The target is a type III secretion protein from Burkholderiaceae.

Its sequence is: MQPDDDDDVAQLGRAVIDSIMGDRFDEAEALLERLCVARPAARSLLIFPVAIAIRRGRPQDALHLVNGLHEDERPDLKALCLHALGDPLWHSYAVEHQDSPDPDISKAMRGLLGIERQAHGFEPAR

Our starting minibinder is: MPEELLKKYEEQQKKYENPEFRKEFIEKARKKGLSDEEIEKLLLKGMTSHFYEMVVYEANENQ

In silico complex, binder last:
């Protein structure tokens, strides 16, 4: 009955991202809490609390969040956390997963490894 | 942050801000038998699809 709630969720998601990218972490955490209360399904994304923890300088907290998942559920987030920790295992882990059949995982691993398609994969995806 | 990535992010945000797009997305997902909760996860994922890439890029840059 309340279509405003769906529009509010979209706006909350944008506000969380803007706050994280602007390094406004207290605001980002408050907005993320509101988003998760309004839509509990948002808790399964994990990218928001991971990004906040990393940018706050707490990459170990981010890794703990990811290690609470099933072992092969989000290897992209685990590699990101290891990278933020400066743990040299991030590189080997990203290389091992860059050939994942899941395109979200393989794209994430290539991005983390710095393998860009500026010259090689230059094709518009439509 | 590359301008190209920011443009992709902004274009995706404008797309998911469109209420007509979201309605059509929801109707198609319901025809496929998805629950309301599954649909909400997909909408949230779509709205944030380039944010993961932005976070990855900045992690590389800050090393």
């Amino acid at each position: 009955m309340q279509p405003d709630d769906d529009d509010d969720v979209a706006q909350l998601g944008r506000a969380v991202i803007d706050s994280i990218m602007g390094d406004r972490f207290d605001e980002a955490e408050a907005l993320l809490e509101r988003l998760c209360v309004a839509r509990p399904a948002a808790r399964s994304l994990l990218i928001f609390p991971v990004a906040i923890a990393i940018r706050r300088g707490r990459p170990q907290d981010a890794l703990h969040l990811v290690n609470g998942l099933h072992e092969d559920e989000r290897p992209d987030l685990k590699a990101l956390c290891l990278h933020a920790l400066g743990d040299p295992l991030w590189h080997s882990y990203a290389v091992e997963h860059q050939d994942s059949p899941d395109p979200d995982i393989s794209k994430a691993m290539r991005g983390l490894l710095g393998i860009e398609r500026q010259a090689h994969g230059f094709e518009p995806a439509r | 942050m590359p301008e190209e990535l920011l443009k992709k992010y902004e274009e995706q945000q404008k797309k998911y801000e469109n209420p007509e797009f979201r309605k059509e997305f929801i109707e198609k997902a319901r025809k496929k038998g998805l629950s309301d909760e599954e649909i909400e996860k997909l909408l949230l994922k779509g709205m944030t699809s380039h944010f993961y890439e932005m976070v990855v890029y900045e992690a590389n840059e800050n090393q």

Every structure and every shift in binding here is a computed prediction, with no measurement to confirm it.

We begin with two binder substitutions, Q13M in helix 1 and Y52F in helix 3. Basically, the pair pushes predicted binding upward. Methionine lies against the target's R14, as glutamine did. Phenylalanine gives up tyrosine's hydrogen bond to the backbone of target D76, but keeps its packing against I47, D76, L77 and A108 and adds L80. Binder E10 also gains a salt bridge to target R14. We can't divide the credit, and both substitutions enter the running best.

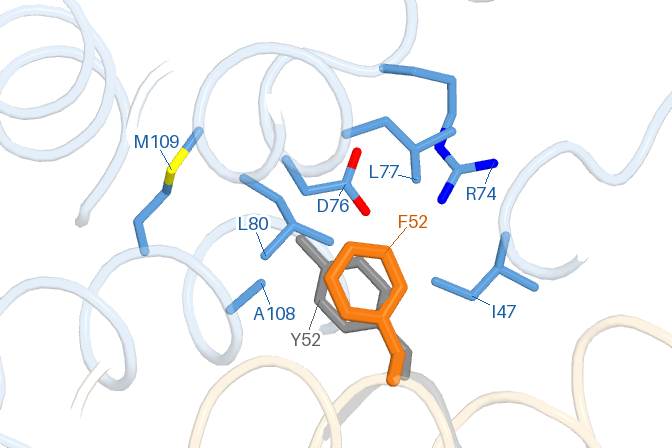
Here is Y52F, with the old side chain gray, the new one orange, and target residues including I47, D76, L77 and L80 blue. The close-ups each come from a single predicted structure, whose polar contacts are dashed; the text follows the consensus of the predictions, so the two can differ.

Next comes V55L, in helix 3. Relative to the running best, it makes an equivalent binder in the prediction. Valine touches target L80, and the longer leucine reaches I47 and A51 as well. The extra hydrophobic contact brings no evident benefit, so valine stays.

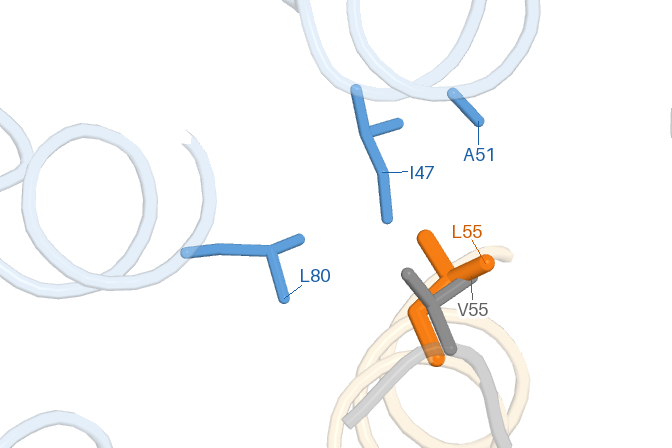
V55L is shown with target I47, A51 and L80.

Now the binder is altered by Q63A, at its tail. Its modelled grip on the target is kept as it was. Glutamine packs against target H83 and hydrogen-bonds to it, while alanine only grazes it. Perhaps a bond at a flexible chain end is worth little, since water can take its place. We keep Q63.

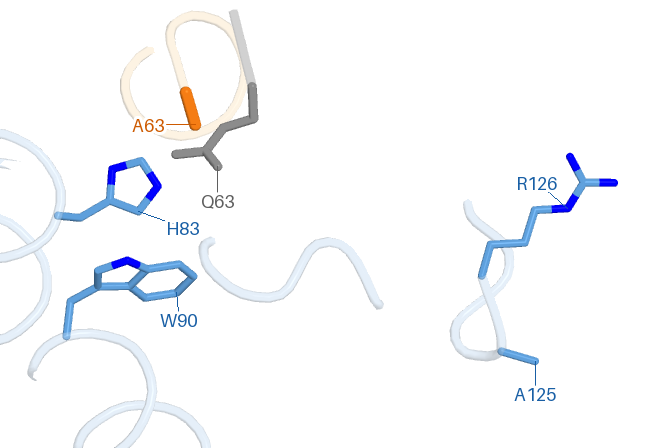
Q63A appears alongside target H83 and W90.

We return to helix 3 for F52I. Predicted binding, given this substitution, stays level. Isoleucine holds on to target I47, D76 and A108 but lets go of L77 and L80. This patch apparently accepts a hydrophobic side chain without an aromatic ring. The running best retains phenylalanine.

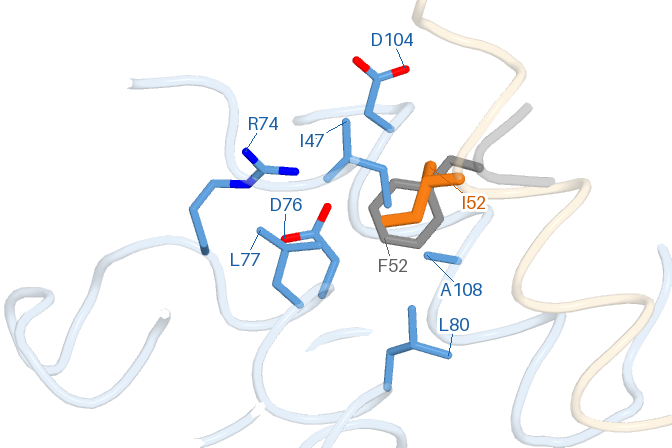
F52I is drawn among target I47, D76, L77, L80 and A108.

The next round tries N60Q, near the end of helix 3. It seems that this substitution, placed in the running best, is favorable to predicted binding. Asparagine hydrogen-bonds to the backbone of target G111 and rests against L112. Glutamine loses that bond, keeps L112 and reaches G114. One more methylene may let the amide sit more comfortably where the target's helix gives way to a loop. We carry N60Q forward.

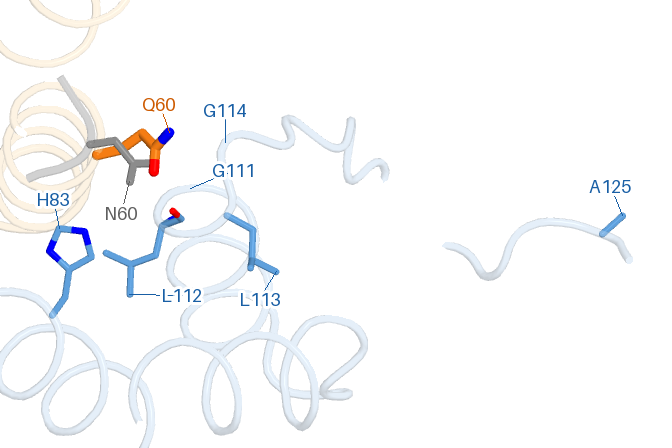
This view shows N60Q with target G111, L112 and G114.

Now take L44E and F51L together, both in helix 3. Basically, they push predicted binding sharply downward. Beforehand, binder L44 lies against target A41, A42 and L45, and binder F51 nestles among target I17, I20, M21, I47, F48 and A51. Afterward, the binder can't be placed reliably, so there are no new contacts to read. A charge on one greasy patch and a smaller side chain in another could each do harm. We keep neither.

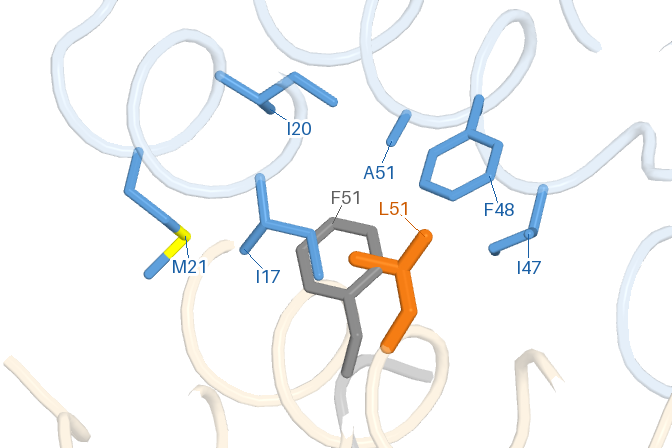
F51L is shown amid target I17, I20, M21, I47, F48 and A51.

Over in helix 1, we have Q12F. Relative to the running best, it makes a better predicted binder. Neither side chain contacts the target consistently in this comparison. Elsewhere, binder Y16, L44 and M47 pick up target A10, R39 and G13, respectively, while binder E40 and K41 lose target A41. The benefit may come indirectly, from how the helices settle. Q12F is carried forward.

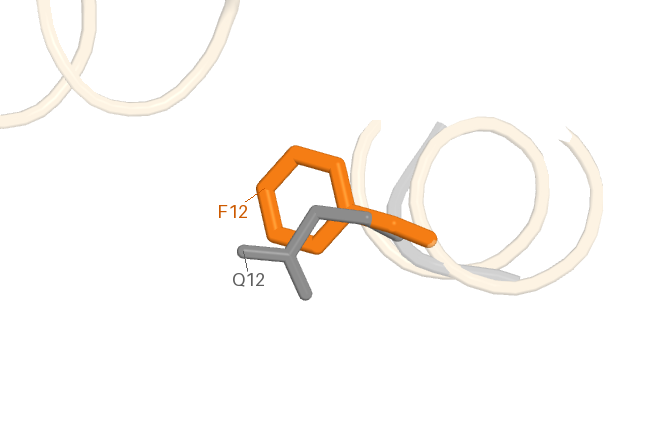
Q12F is shown with no target residue near enough to draw.

Next the binder is altered by E17W in helix 1 and R22H in helix 2. Its computed grip is thereby greatly loosened. E17 forms a salt bridge with target R14, and R22 forms one with target D7. Tryptophan instead leans on target V9 and A10, and histidine finds no lasting partner. The bridge from binder E40 to target R39 disappears too. Added hydrophobic bulk probably can't replace these matched charges, and the pair is dropped.

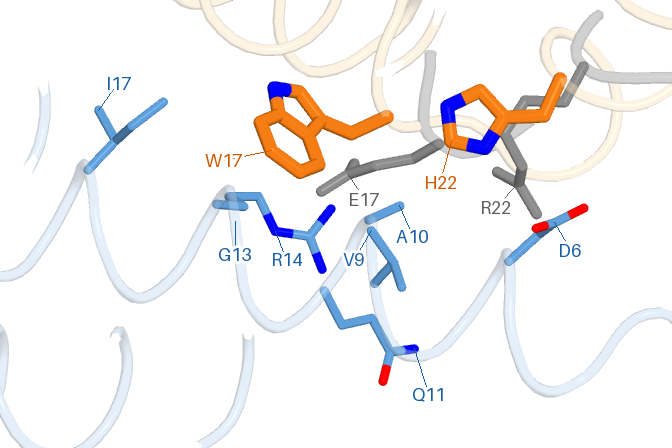
E17W and R22H appear with target D6, V9, A10 and R14.

K7E reverses a charge early in helix 1. Expected binding, given this substitution, drops. Neither lysine nor glutamate stays in touch with the target. Farther away, binder L44, V55 and Q60 lose some packing while M47 gains some. The target is rich in acidic residues, so long-range repulsion is conceivable, but the contacts offer no direct explanation. Lysine stays.

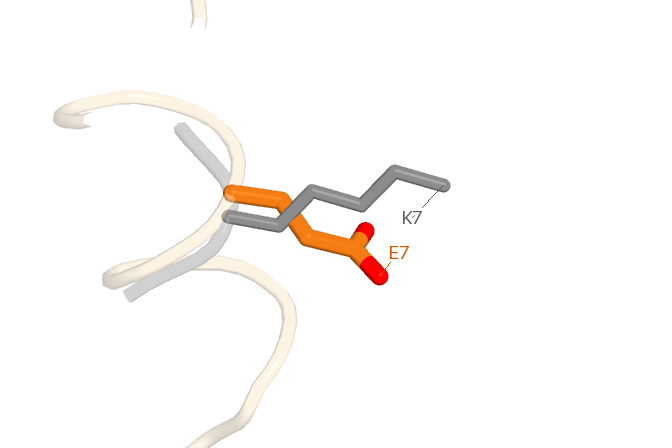
K7E is drawn alone, with no target residue close by.

Now consider V56I with Q60L, in helix 3. It seems that this pair, placed in the running best, is unfavorable to modelled binding. Isoleucine meets the same target residues as valine: A108, G111 and L112. Leucine keeps target L112 but loses glutamine's contacts with G111 and G114, and binder Q63 loses a hydrogen bond to the target's L112 backbone. That casts suspicion on position 60, though crowding at 56 is also possible. Both are set aside.

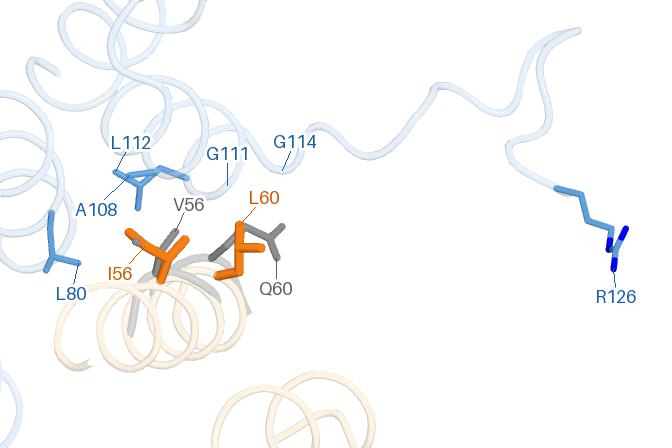
V56I and Q60L are shown with target A108, G111, L112 and G114.

The next round combines E10L in helix 1 with F52W in helix 3. Basically, they push predicted binding neither up nor down. Leucine forfeits the salt bridge to target R14 and hardly reaches that residue. Tryptophan adds target L80 and A108 to the I47, D76 and L77 that phenylalanine currently touches. A loss and a gain may cancel, or both may be minor. The running best is unchanged.

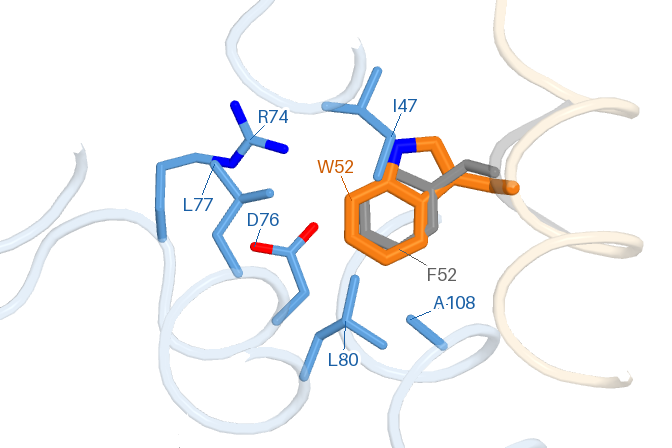
F52W sits among target I47, D76, L77, L80 and A108.

Then come Y9W in helix 1 and Q63R at the tail. Relative to the running best, they make a much poorer binder in the prediction. Tryptophan packs against target R14 and I17 but lacks tyrosine's hydrogen bond to D18. Arginine stays beside target H83 and W90, without glutamine's bonds to H83 and the L112 backbone. Binder E10 and R22 also lose their bridges to target R14 and D7, although R22 finds target D6. Since alanine was tolerated at 63, lost tail bonds alone seem an unlikely cause. Neither substitution is kept.

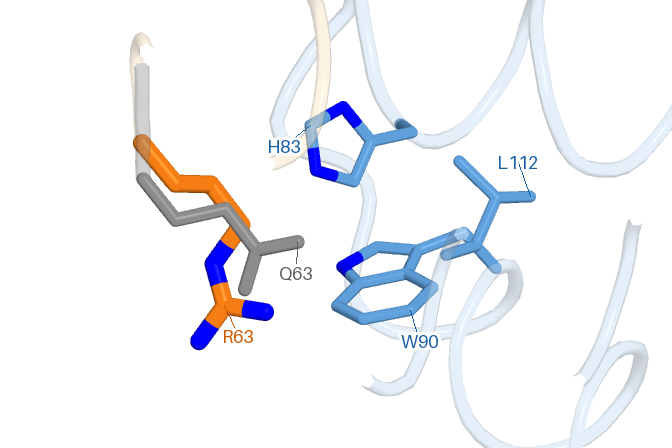
Q63R is pictured with target H83, W90 and L112.

Now the binder is altered by F52Y and V55L, in helix 3. Its predicted grip remains as it was. Tyrosine restores the hydrogen bond to the target's D76 backbone, and leucine again reaches target A51, while binder L44 and E53 lose packing against target L45 and K107. Both substituted positions look tolerant, in line with earlier rounds. We stay with F52 and V55.

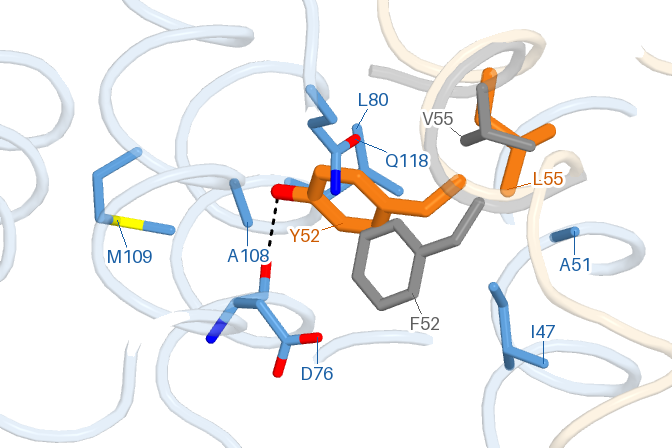
F52Y and V55L appear with target I47, A51, D76, L80 and A108.

Next is F51R, in the middle of helix 3. Computed binding, given this substitution, drops steeply. The phenylalanine ring is surrounded by nonpolar target side chains, including I17, M21, I47 and F48. With arginine, no dependable bound arrangement emerges. The likely reason is that a charge entering this pocket must shed its water and finds no partner in return. F51 stays.

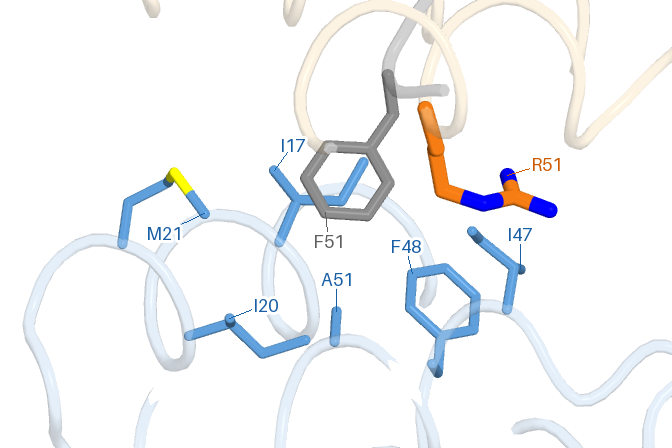
F51R is shown with target I17, I20, M21, I47, F48 and A51.

We turn to F25Y in helix 2 and H50V in helix 3. It seems that these two, placed in the running best, are favorable to predicted binding. Neither original residue has a regular target contact. Tyrosine now meets F122 in a target loop, while valine still has no such contact. Binder M47 gains target F48, and binder L44 loses target R39. Aromatic packing may help, or valine may adjust the binder's own fold. Both are carried forward.

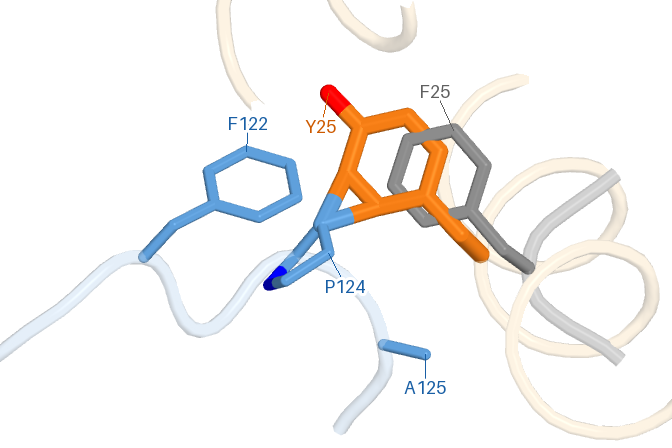
F25Y is drawn beside target F122, P124 and A125.

Now take A59T, in helix 3. Basically, it pushes expected binding far downward. Alanine's backbone hydrogen-bonds to target H83. Threonine presses against target L80 and H83, and the bond is gone. Its branched side chain probably obstructs a close approach, and it is also less at home in a helix. Alanine stays.

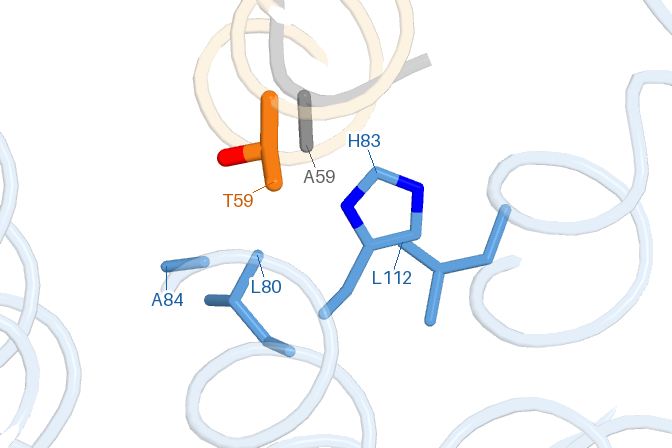
A59T appears with target L80, H83, A84 and L112.

The best design overall carries Q12F, Q13M, F25Y, H50V, Y52F and N60Q, and is predicted to bind far better than the starting one, with a confidently modelled interface.

Its sequence is: MPEELLKKYEEFMKKYENPEFRKEYIEKARKKGLSDEEIEKLLLKGMTSVFFEMVVYEAQENQ

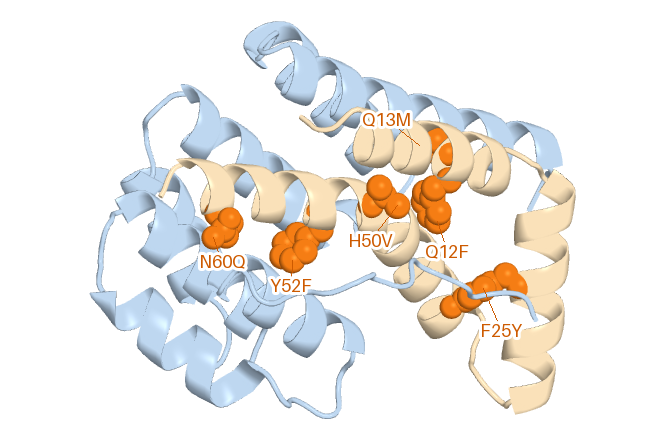
The whole complex has the target in pale blue and the binder in pale orange, with side chains that differ from the start as orange spheres.

So what does this target want? The predictions favor a hydrophobic face on binder helix 3, with F51 in the target pocket around I17, M21 and F48, and L44 beside target L45. Binder position 52 accepts aromatic residues or isoleucine, and 55 accepts valine or leucine. Alanine is preferred at 59, and the longer amide of glutamine at 60.

Around that face, they favor keeping polar partners: binder E17 with target R14, R22 with target D7, E40 with target R39, and Y9 with target D18, although that evidence comes from paired substitutions. Aromatic residues suit binder positions 12 and 25, both of which meet target F122 in the final model. The things to avoid are charge in the hydrophobic face, branching at 59, glutamate at 7, and trading away several polar pairings for bulk.